Reading the interface between a nanobody and a bacterial acetyltransferase

The starting design is a nanobody modelled against a patch of strands and loops on a bacterial acetyltransferase, which it meets with its framework as well as its three CDR loops. All structures and outcomes here are computed predictions, untested by experiment.

Target sequence: MFDRSIRYHCVKEGELVIGSHTHVGAGTHVCARQSVLIGDNVLIAEHVTIRDQDHIFGPGLVTARSGFATAPIVIGNNVWCGAKVTVTKGVSIGDNAVIGANSVVTKDIPSEVVAAGNPAAVIREITSSNP

Starting nanobody: QVQLQESGGGLVQAGGSLRLSCAASGSVFSILYMGWYRQAPGKQREFVAISLTTTPFYAGSVKGRFTISRDNAKNTVYLQMNSLEPEDTAVYYCNVRADGQNYWGQGTQVTVSA

Here is the predicted structure of the unmutated complex.
């Protein structure tokens, strides 16, 4: 029961792929209705939410009974996703990116950058001289 | 804006092989990944394989049987499908992620007969 706080929810037709040497922290929820693909050497910190789906909503609809819209999430290699980050449907995060804690990622993040905020935005490029 | 041109589908007997290809044109310098999804009648579109930069991803049901490869000079992705089973019967859609958008091909039918 030590690490049962990590939740993977993959519906019958969904696919969740987690690469080699990837760590997923306590309290993190990964939900795949279509696909969530996470590369190698990724650090996913605690209490992260990764969800490739939204409820469908609109005029005349009851949201709870209207089903889901999905779009694939792809997280590249050697990404560091800080604590309490939310990744929404359809987002791609490039290799070697760093996502600051408490960020809400609603758009693609390029490779080799630090991004943060709600909504997350690129703060700076990661150059070979910094870490 | 990315335009996709798919080829390679068809009818094959169980145990056979097919190779799909998909060429991208237009704003190809911004392509992040290329890959394949499939949809059988009455089912939602499901993941098959994606080639991100240097790392391929495969659905569990195809791992070991399918191989994705990418020719970046031609902006083309290939799916080599070996040991085909009737459960692989579906419309296969090329998928390209570029400029924060997913692009989808028109689909190519793959039919695997027993």
């Amino acid at each position: 029961m030590f690490d049962r706080s990590i939740r993977y929810h993959c519906v019958k037709e969904g696919e969740l792929v987690i690469g080699s040497h990837t760590h997923v922290g306590a309290g993190t929820h990964v939900c795949a209705r279509q696909s969530v693909l996470i590369g190698d050497n990724v650090l996913i910190a605690e209490h992260v939410t990764i969800r490739d789906q939204d409820h469908i909503f609109g005029p005349g609809l009851v949201t709870a009974r209207s089903g889901f819209a999905t779009a694939p999430i792809v997280i590249g290699n050697n990404v560091w996703c800080g604590a309490k980050v939310t990744v929404t449907k359809g987002v791609s995060i490039g290799d070697n990116a760093v996502i600051g804690a408490n960020s809400v990622v609603t758009k693609d993040i390029p490779s080799e950058v630090v991004a943060a905020g709600n909504p997350a935005a690129v703060i700076r490029e990661i150059t070979s001289s910094n870490p | 804006q990315v335009q996709l041109q798919e080829s390679g589908g068809g009818l094959v007997q169980a145990g056979g092989s097919l190779r799909l290809s998909c060429a991208a044109s237009g704003s190809v310098f911004s392509i992040l990944y290329m890959g394949w999804y499939r949809q059988a009648p009455g089912k939602q579109r499901e993941f098959v394989a994606i080639s991100l930069t240097t790392t391929p991803f495969y659905a569990g049901s195809v791992k070991g049987r399918f191989t994705i490869s990418r020719d970046n000079a031609k902006n083309t992705v290939y799916l080599q499908m070996n040991s085909l089973e009737p459960e692989d019967t579906a419309v296969y859609y090329c998928n390209v992620r570029a400029d924060g958008q997913n692009y989808w091909g028109q689909g190519t039918q793959v039919t695997v007969s027993a």

Numbering is sequential along each chain and follows no antibody scheme. The binder's F47, I50 and F57 gather around target L37, while its Y33 rests on target V74 and its L32 on target S92. Polar contacts surround this hydrophobic centre. Binder Y37, T53 and T55 hydrogen-bond to target S35, D95 and N77 respectively, and binder R97 forms a salt bridge with target D108. Each round changes the template, the best design so far, which at first is the starting nanobody.

In round 1, the binder receives F57L/Y58F/A59Y and is predicted to bind much less strongly. In the template, F57 lies against target L37, I38 and G39, Y58 grazes target V17, and A59 sits on target E15. The variant cannot be placed reliably. Losing the ring at 57 or crowding position 59 could be responsible, but the changes are not separated.

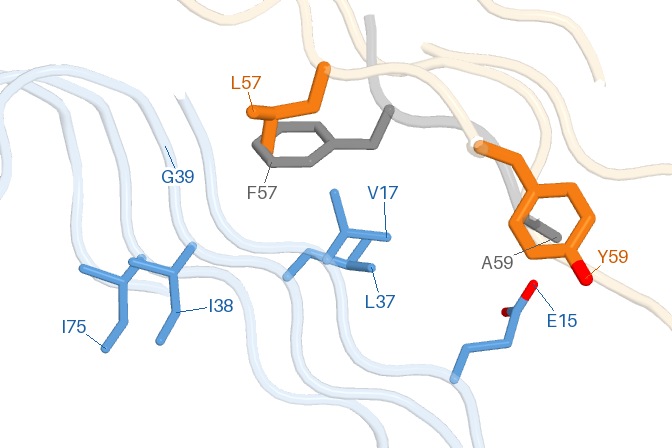
F57L and A59Y near target E15, L37, I38 and G39, with old side chains in gray, new ones in orange and target residues in blue. The close-ups each come from a single predicted structure, whose polar contacts are dashed; a bond that most other predictions lack is treated as absent in the text.

Round 2 tries Q101E, which, per the model, probably does not alter affinity. Neither side chain at this CDR3 position keeps a contact with the target, so the added charge presumably has little to act on. The change is not kept.

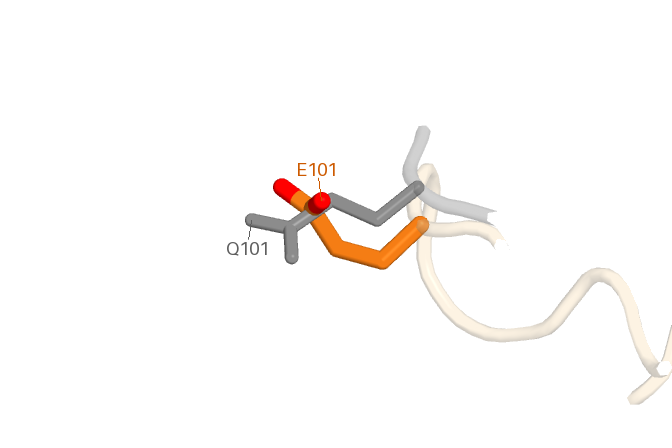
Q101E, with no target residue near enough to draw.

Introducing Y33F/G100E/N102R in round 3 is expected to lower binding. Beforehand, Y33 rests on target V74, while G100 and N102 only brush target D108 and P72. Afterwards the pose is uncertain. A glutamate near the acidic target D108 might be repelled, though either of the other changes could also matter.

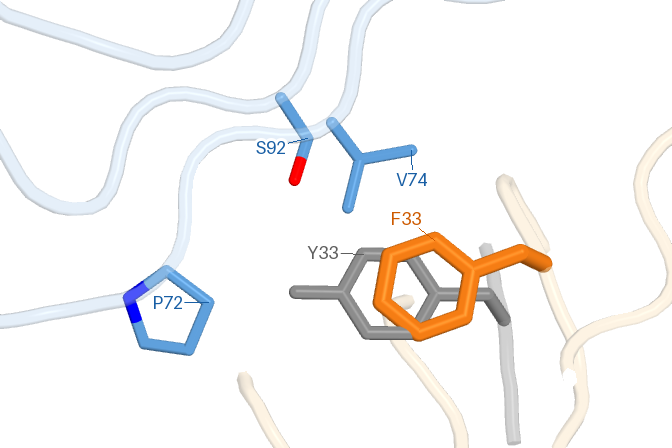
Y33F beside target P72, V74 and S92.

Next to the template, the F57Y variant of round 4 is predicted to bind worse. Tyrosine adds only a hydroxyl to the ring that covers target L37, I38 and G39, yet no dependable pose emerges. One reading is that a polar tip is costly to bury there.

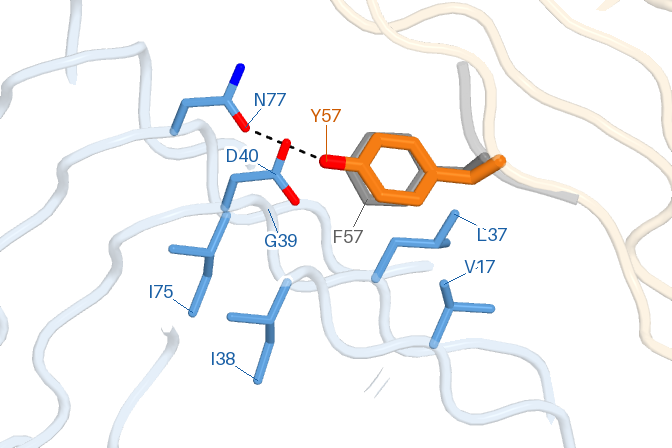
F57Y with target L37, I38, G39, D40 and N77.

What Y33F/R97L/G100D does to predicted binding in round 5 is weaken it greatly. The template's R97 pairs with target D108 and hydrogen-bonds to the backbone of target G90. A leucine side chain can do neither, and D100 brings an acid near that same aspartate. The charge mismatch is a plausible cause, but the changes come together and leave no trustworthy structure.

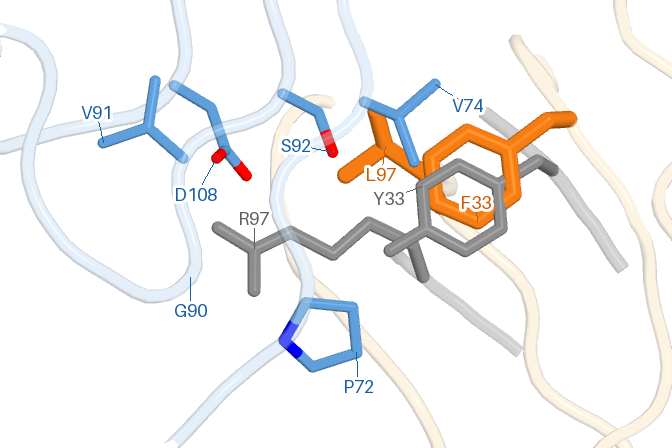
R97L and Y33F with target V74, G90, S92 and D108.

F57V, in round 6, is worth a look because it sharply impairs modelled binding. Valine is hydrophobic but probably too short to cover target L37, I38 and G39 as the ring does, and the binder's placement becomes unclear. In this template, hydrophobicity alone seems insufficient at 57.

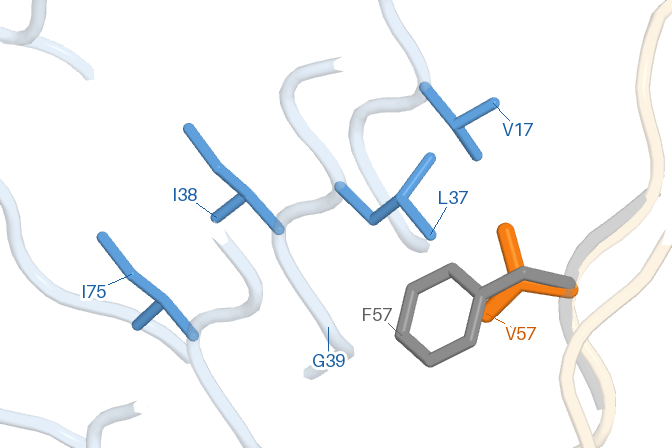
F57V laid onto the earlier design's pose, with target V17, L37, I38 and G39.

If the binder instead takes F57N, as in round 7, it is predicted to bind far less strongly. A small polar amide replaces the ring, and again no pose is convincing. Asparagine probably gives up the nonpolar contact around target L37 with little in return.

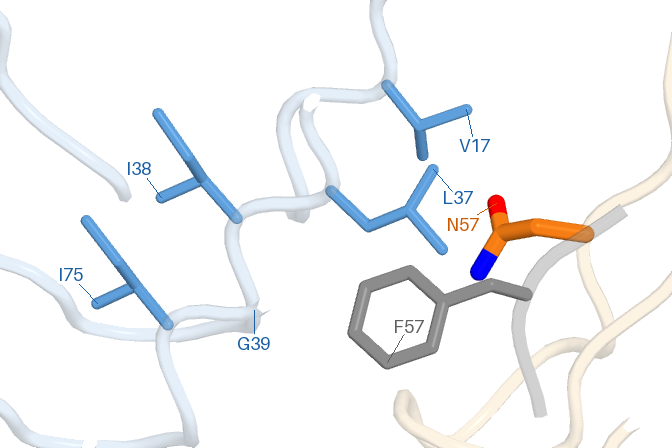
F57N facing target V17, L37, I38 and G39.

According to the model, G100S in round 8 probably leaves affinity about the same. Serine, like the glycine before it, makes only glancing contact with target D108. A small neutral side chain appears tolerable here, but the template keeps its glycine.

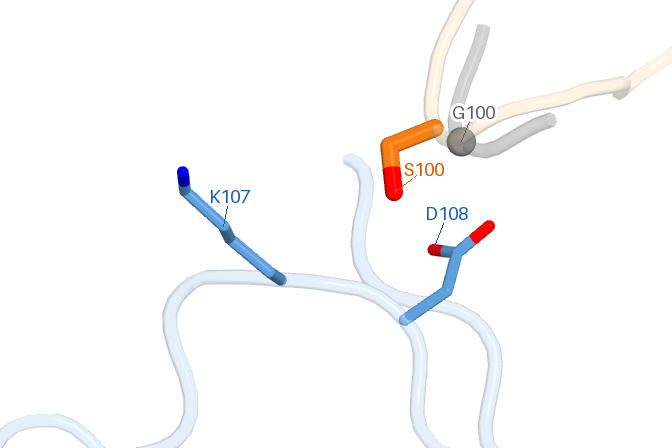
G100S near target K107 and D108.

Introducing Y58P in round 9 is predicted to reduce binding. Y58 only skims target V17, and the variant has no settled pose, so contacts do not explain the loss. Proline restricts the backbone and may disturb the neighbouring binder F57.

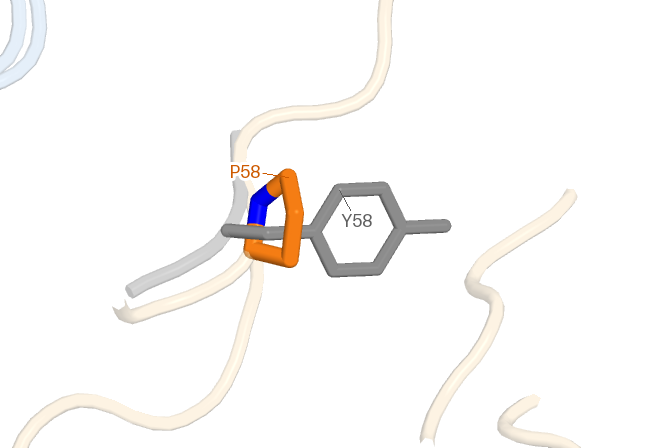
Y58P, with no target residue within drawing range.

Compared with the template, round 10's F57W variant is expected to bind worse. Tryptophan is still aromatic, but the model cannot place this variant with confidence. Its larger ring system may fit poorly where phenylalanine meets target L37, I38 and G39.

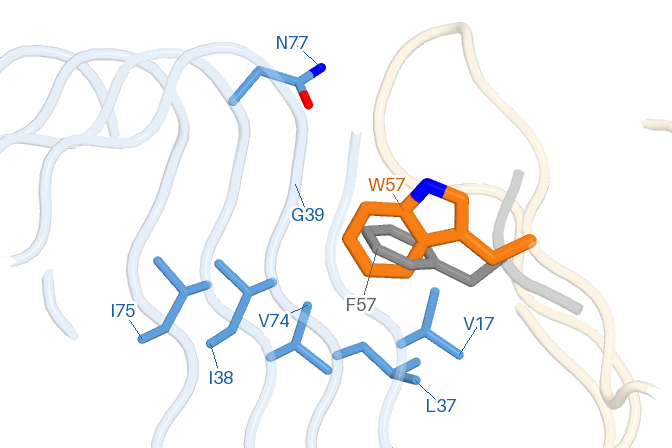
F57W among target L37, I38, G39, V74 and N77.

The effect of T55P/R97E/G100L in round 11 is to weaken predicted binding. Proline removes the hydroxyl of T55, which hydrogen-bonds to target N77, glutamate reverses the charge facing target D108, and leucine adds bulk nearby. Any of these could contribute, and no reliable pose distinguishes them.

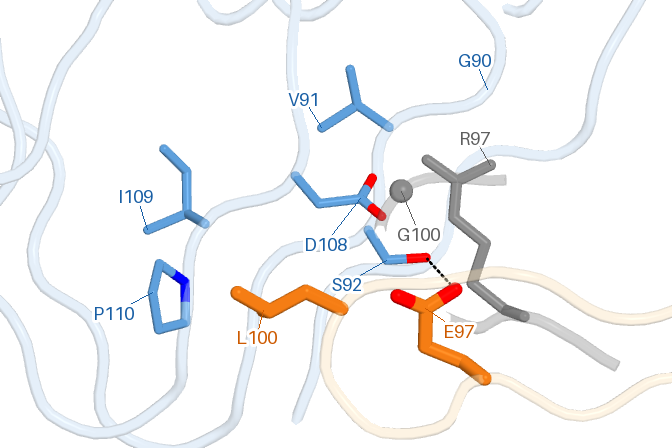
R97E and G100L with target G90, S92, D108 and P110.

Y33H, in round 12, deserves a look because it improves modelled binding. Histidine keeps tyrosine's contact with target V74 and adds a hydrogen bond to target S92, so a compact polar ring seems to suit this boundary between nonpolar and polar surface. Elsewhere, binder I50 now reaches target V74, while binder Y37 and T55 lose their side-chain hydrogen bonds to target S35 and N77. This variant becomes the template.

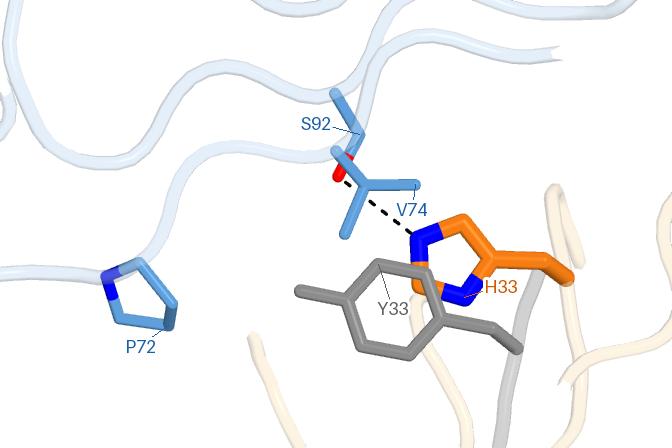
Y33H beside target P72, V74 and S92.

If the new template is changed by Y58A in round 13, it is predicted to bind less strongly. Both side chains merely graze target V17, so direct contact offers no explanation. Other contacts shift, with binder I50 leaving target V74, which suggests that the ring at 58 may support the binder's own shape.

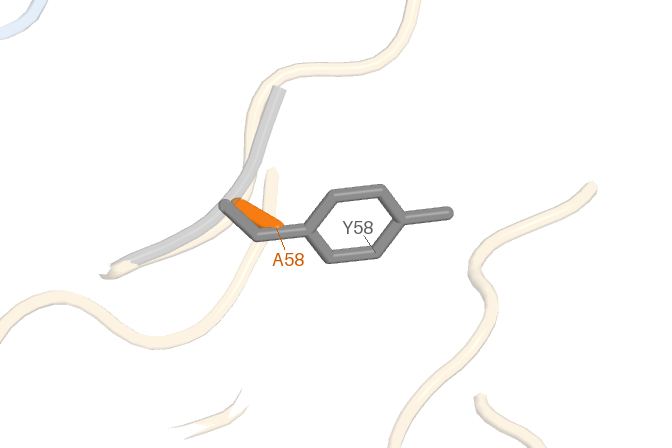
Y58A, with the old binder laid onto the new pose and no target residue close enough to draw.

Per the model, round 14's F57V/Y58F/R97K probably does not alter affinity. V57 retains only light contacts, and F58 skims target V17 as tyrosine does. K97 preserves the links to target G90 and D108 and adds a hydrogen bond to target S92. Since F57V alone is very costly in round 6, the accompanying changes or the template's H33 may compensate, but none is isolated. The set is not carried forward.

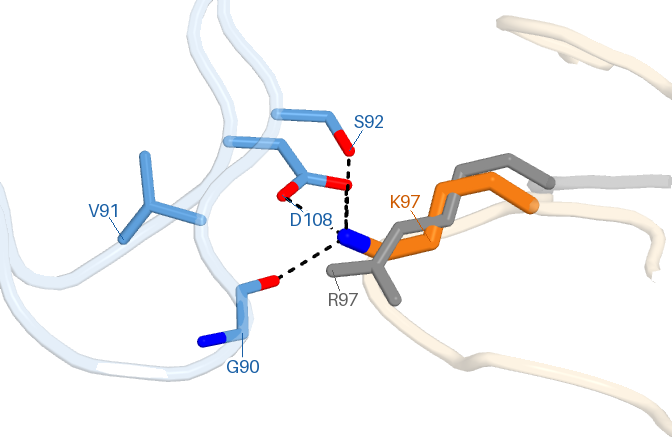
R97K with target G90, V91, S92 and D108.

Introducing F29S/L32S/T53E in round 15 is predicted to raise binding greatly. Where L32 simply leans on target S92 and D108, S32 hydrogen-bonds to both, plausibly a better match for that polar patch. Position 53 trades its bonds to target D95 for one to target S111, and position 29 has no lasting contact either way. Binder Y37 also regains its bond to target S35, while binder T54 loses its bonds to target D95. No single change can take the credit, and all three enter the template.

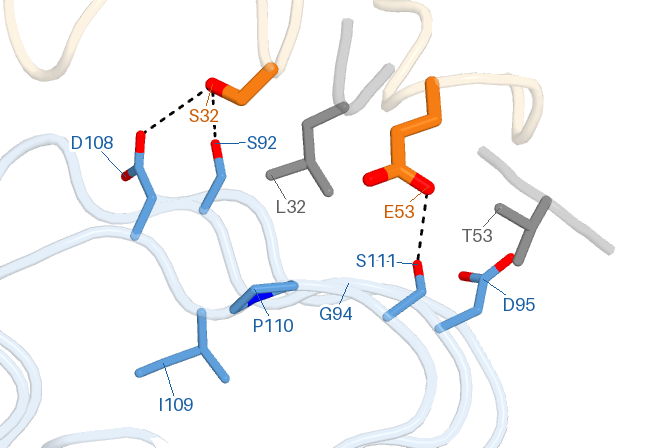
L32S and T53E with target S92, D95, D108 and S111.

Next to that template, the L52F variant of round 16 is predicted to bind better. Leucine touches only target V74, whereas phenylalanine also spreads over target G76, S92, I93 and G94. Glycines leave the backbone exposed, which probably gives a flat ring a good surface to lie on. Binder R45 gains hydrogen bonds to target Q34, although binder E53 loses its bond to target S111. F52 joins the template.

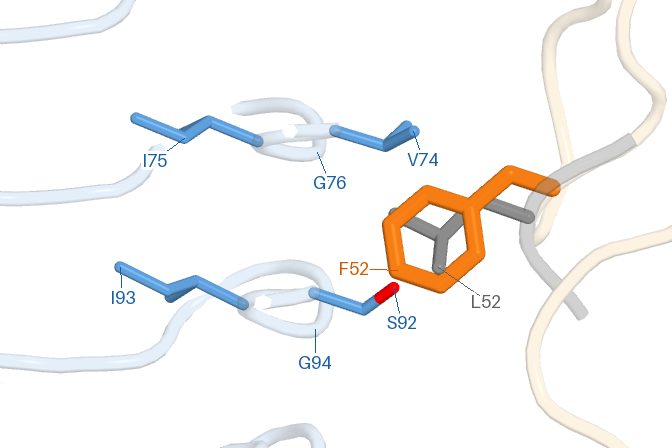
L52F with target V74, G76, S92, I93 and G94.

What S32G does to predicted binding in round 17 is leave it roughly as is. Glycine gives up the hydrogen bond to target S92, and binder R45 lets go of target Q34. These bonds therefore seem dispensable in this template, which nevertheless keeps its serine.

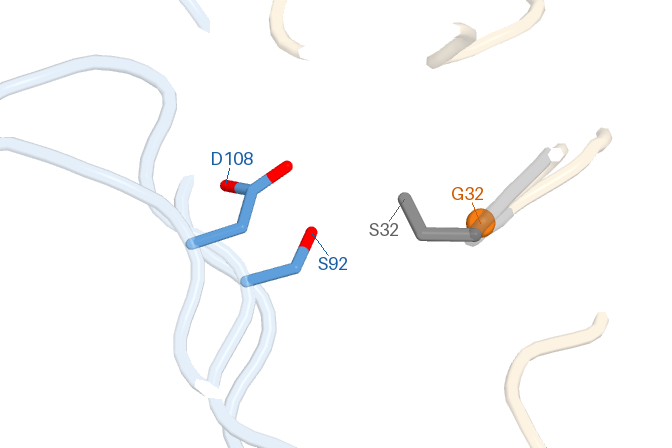
S32G near target S92 and D108.

I50V, in round 18, is worth a look because it hardly moves modelled binding. Valine is one carbon smaller but still meets target L37 and V74, so either branched hydrophobic side chain appears adequate. The template retains isoleucine.

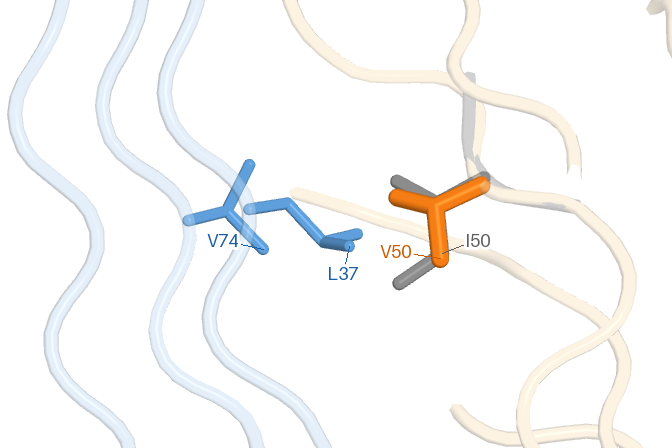
I50V with target L37 and V74.

The best design overall is the one from round 16, carrying F29S/L32S/Y33H/L52F/T53E. Its interface is modelled with confidence, and it is predicted to bind far better than the start.

Final nanobody: QVQLQESGGGLVQAGGSLRLSCAASGSVSSISHMGWYRQAPGKQREFVAISFETTPFYAGSVKGRFTISRDNAKNTVYLQMNSLEPEDTAVYYCNVRADGQNYWGQGTQVTVSA

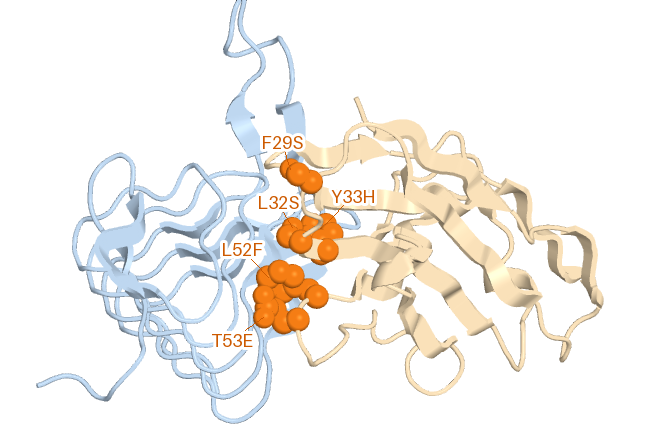
The whole final complex, with the target pale blue, the binder pale orange and the side chains that differ from the start as orange spheres.

The predictions favor a binder that covers target L37 and V74 with nonpolar side chains, here F47, isoleucine or valine at 50, and phenylalanines at 52 and 57, whose rings extend over neighbouring target glycines. At the edge of that patch, they favor histidine at 33, which touches target V74 while bonding to target S92. Position 32 can be serine or glycine, and a positive arginine or lysine at 97 pairs with target D108. Binder Y37, T54 and T55 supply surrounding hydrogen bonds to target S35, D95 and N77.

The predictions argue against replacing F57 on its own with something smaller, larger or more polar, and against alanine or proline at 58, even though that position scarcely meets the target. They also suggest avoiding loss of the positive charge at 97 or an acid at 100, near target D108, although that evidence comes only from combined changes.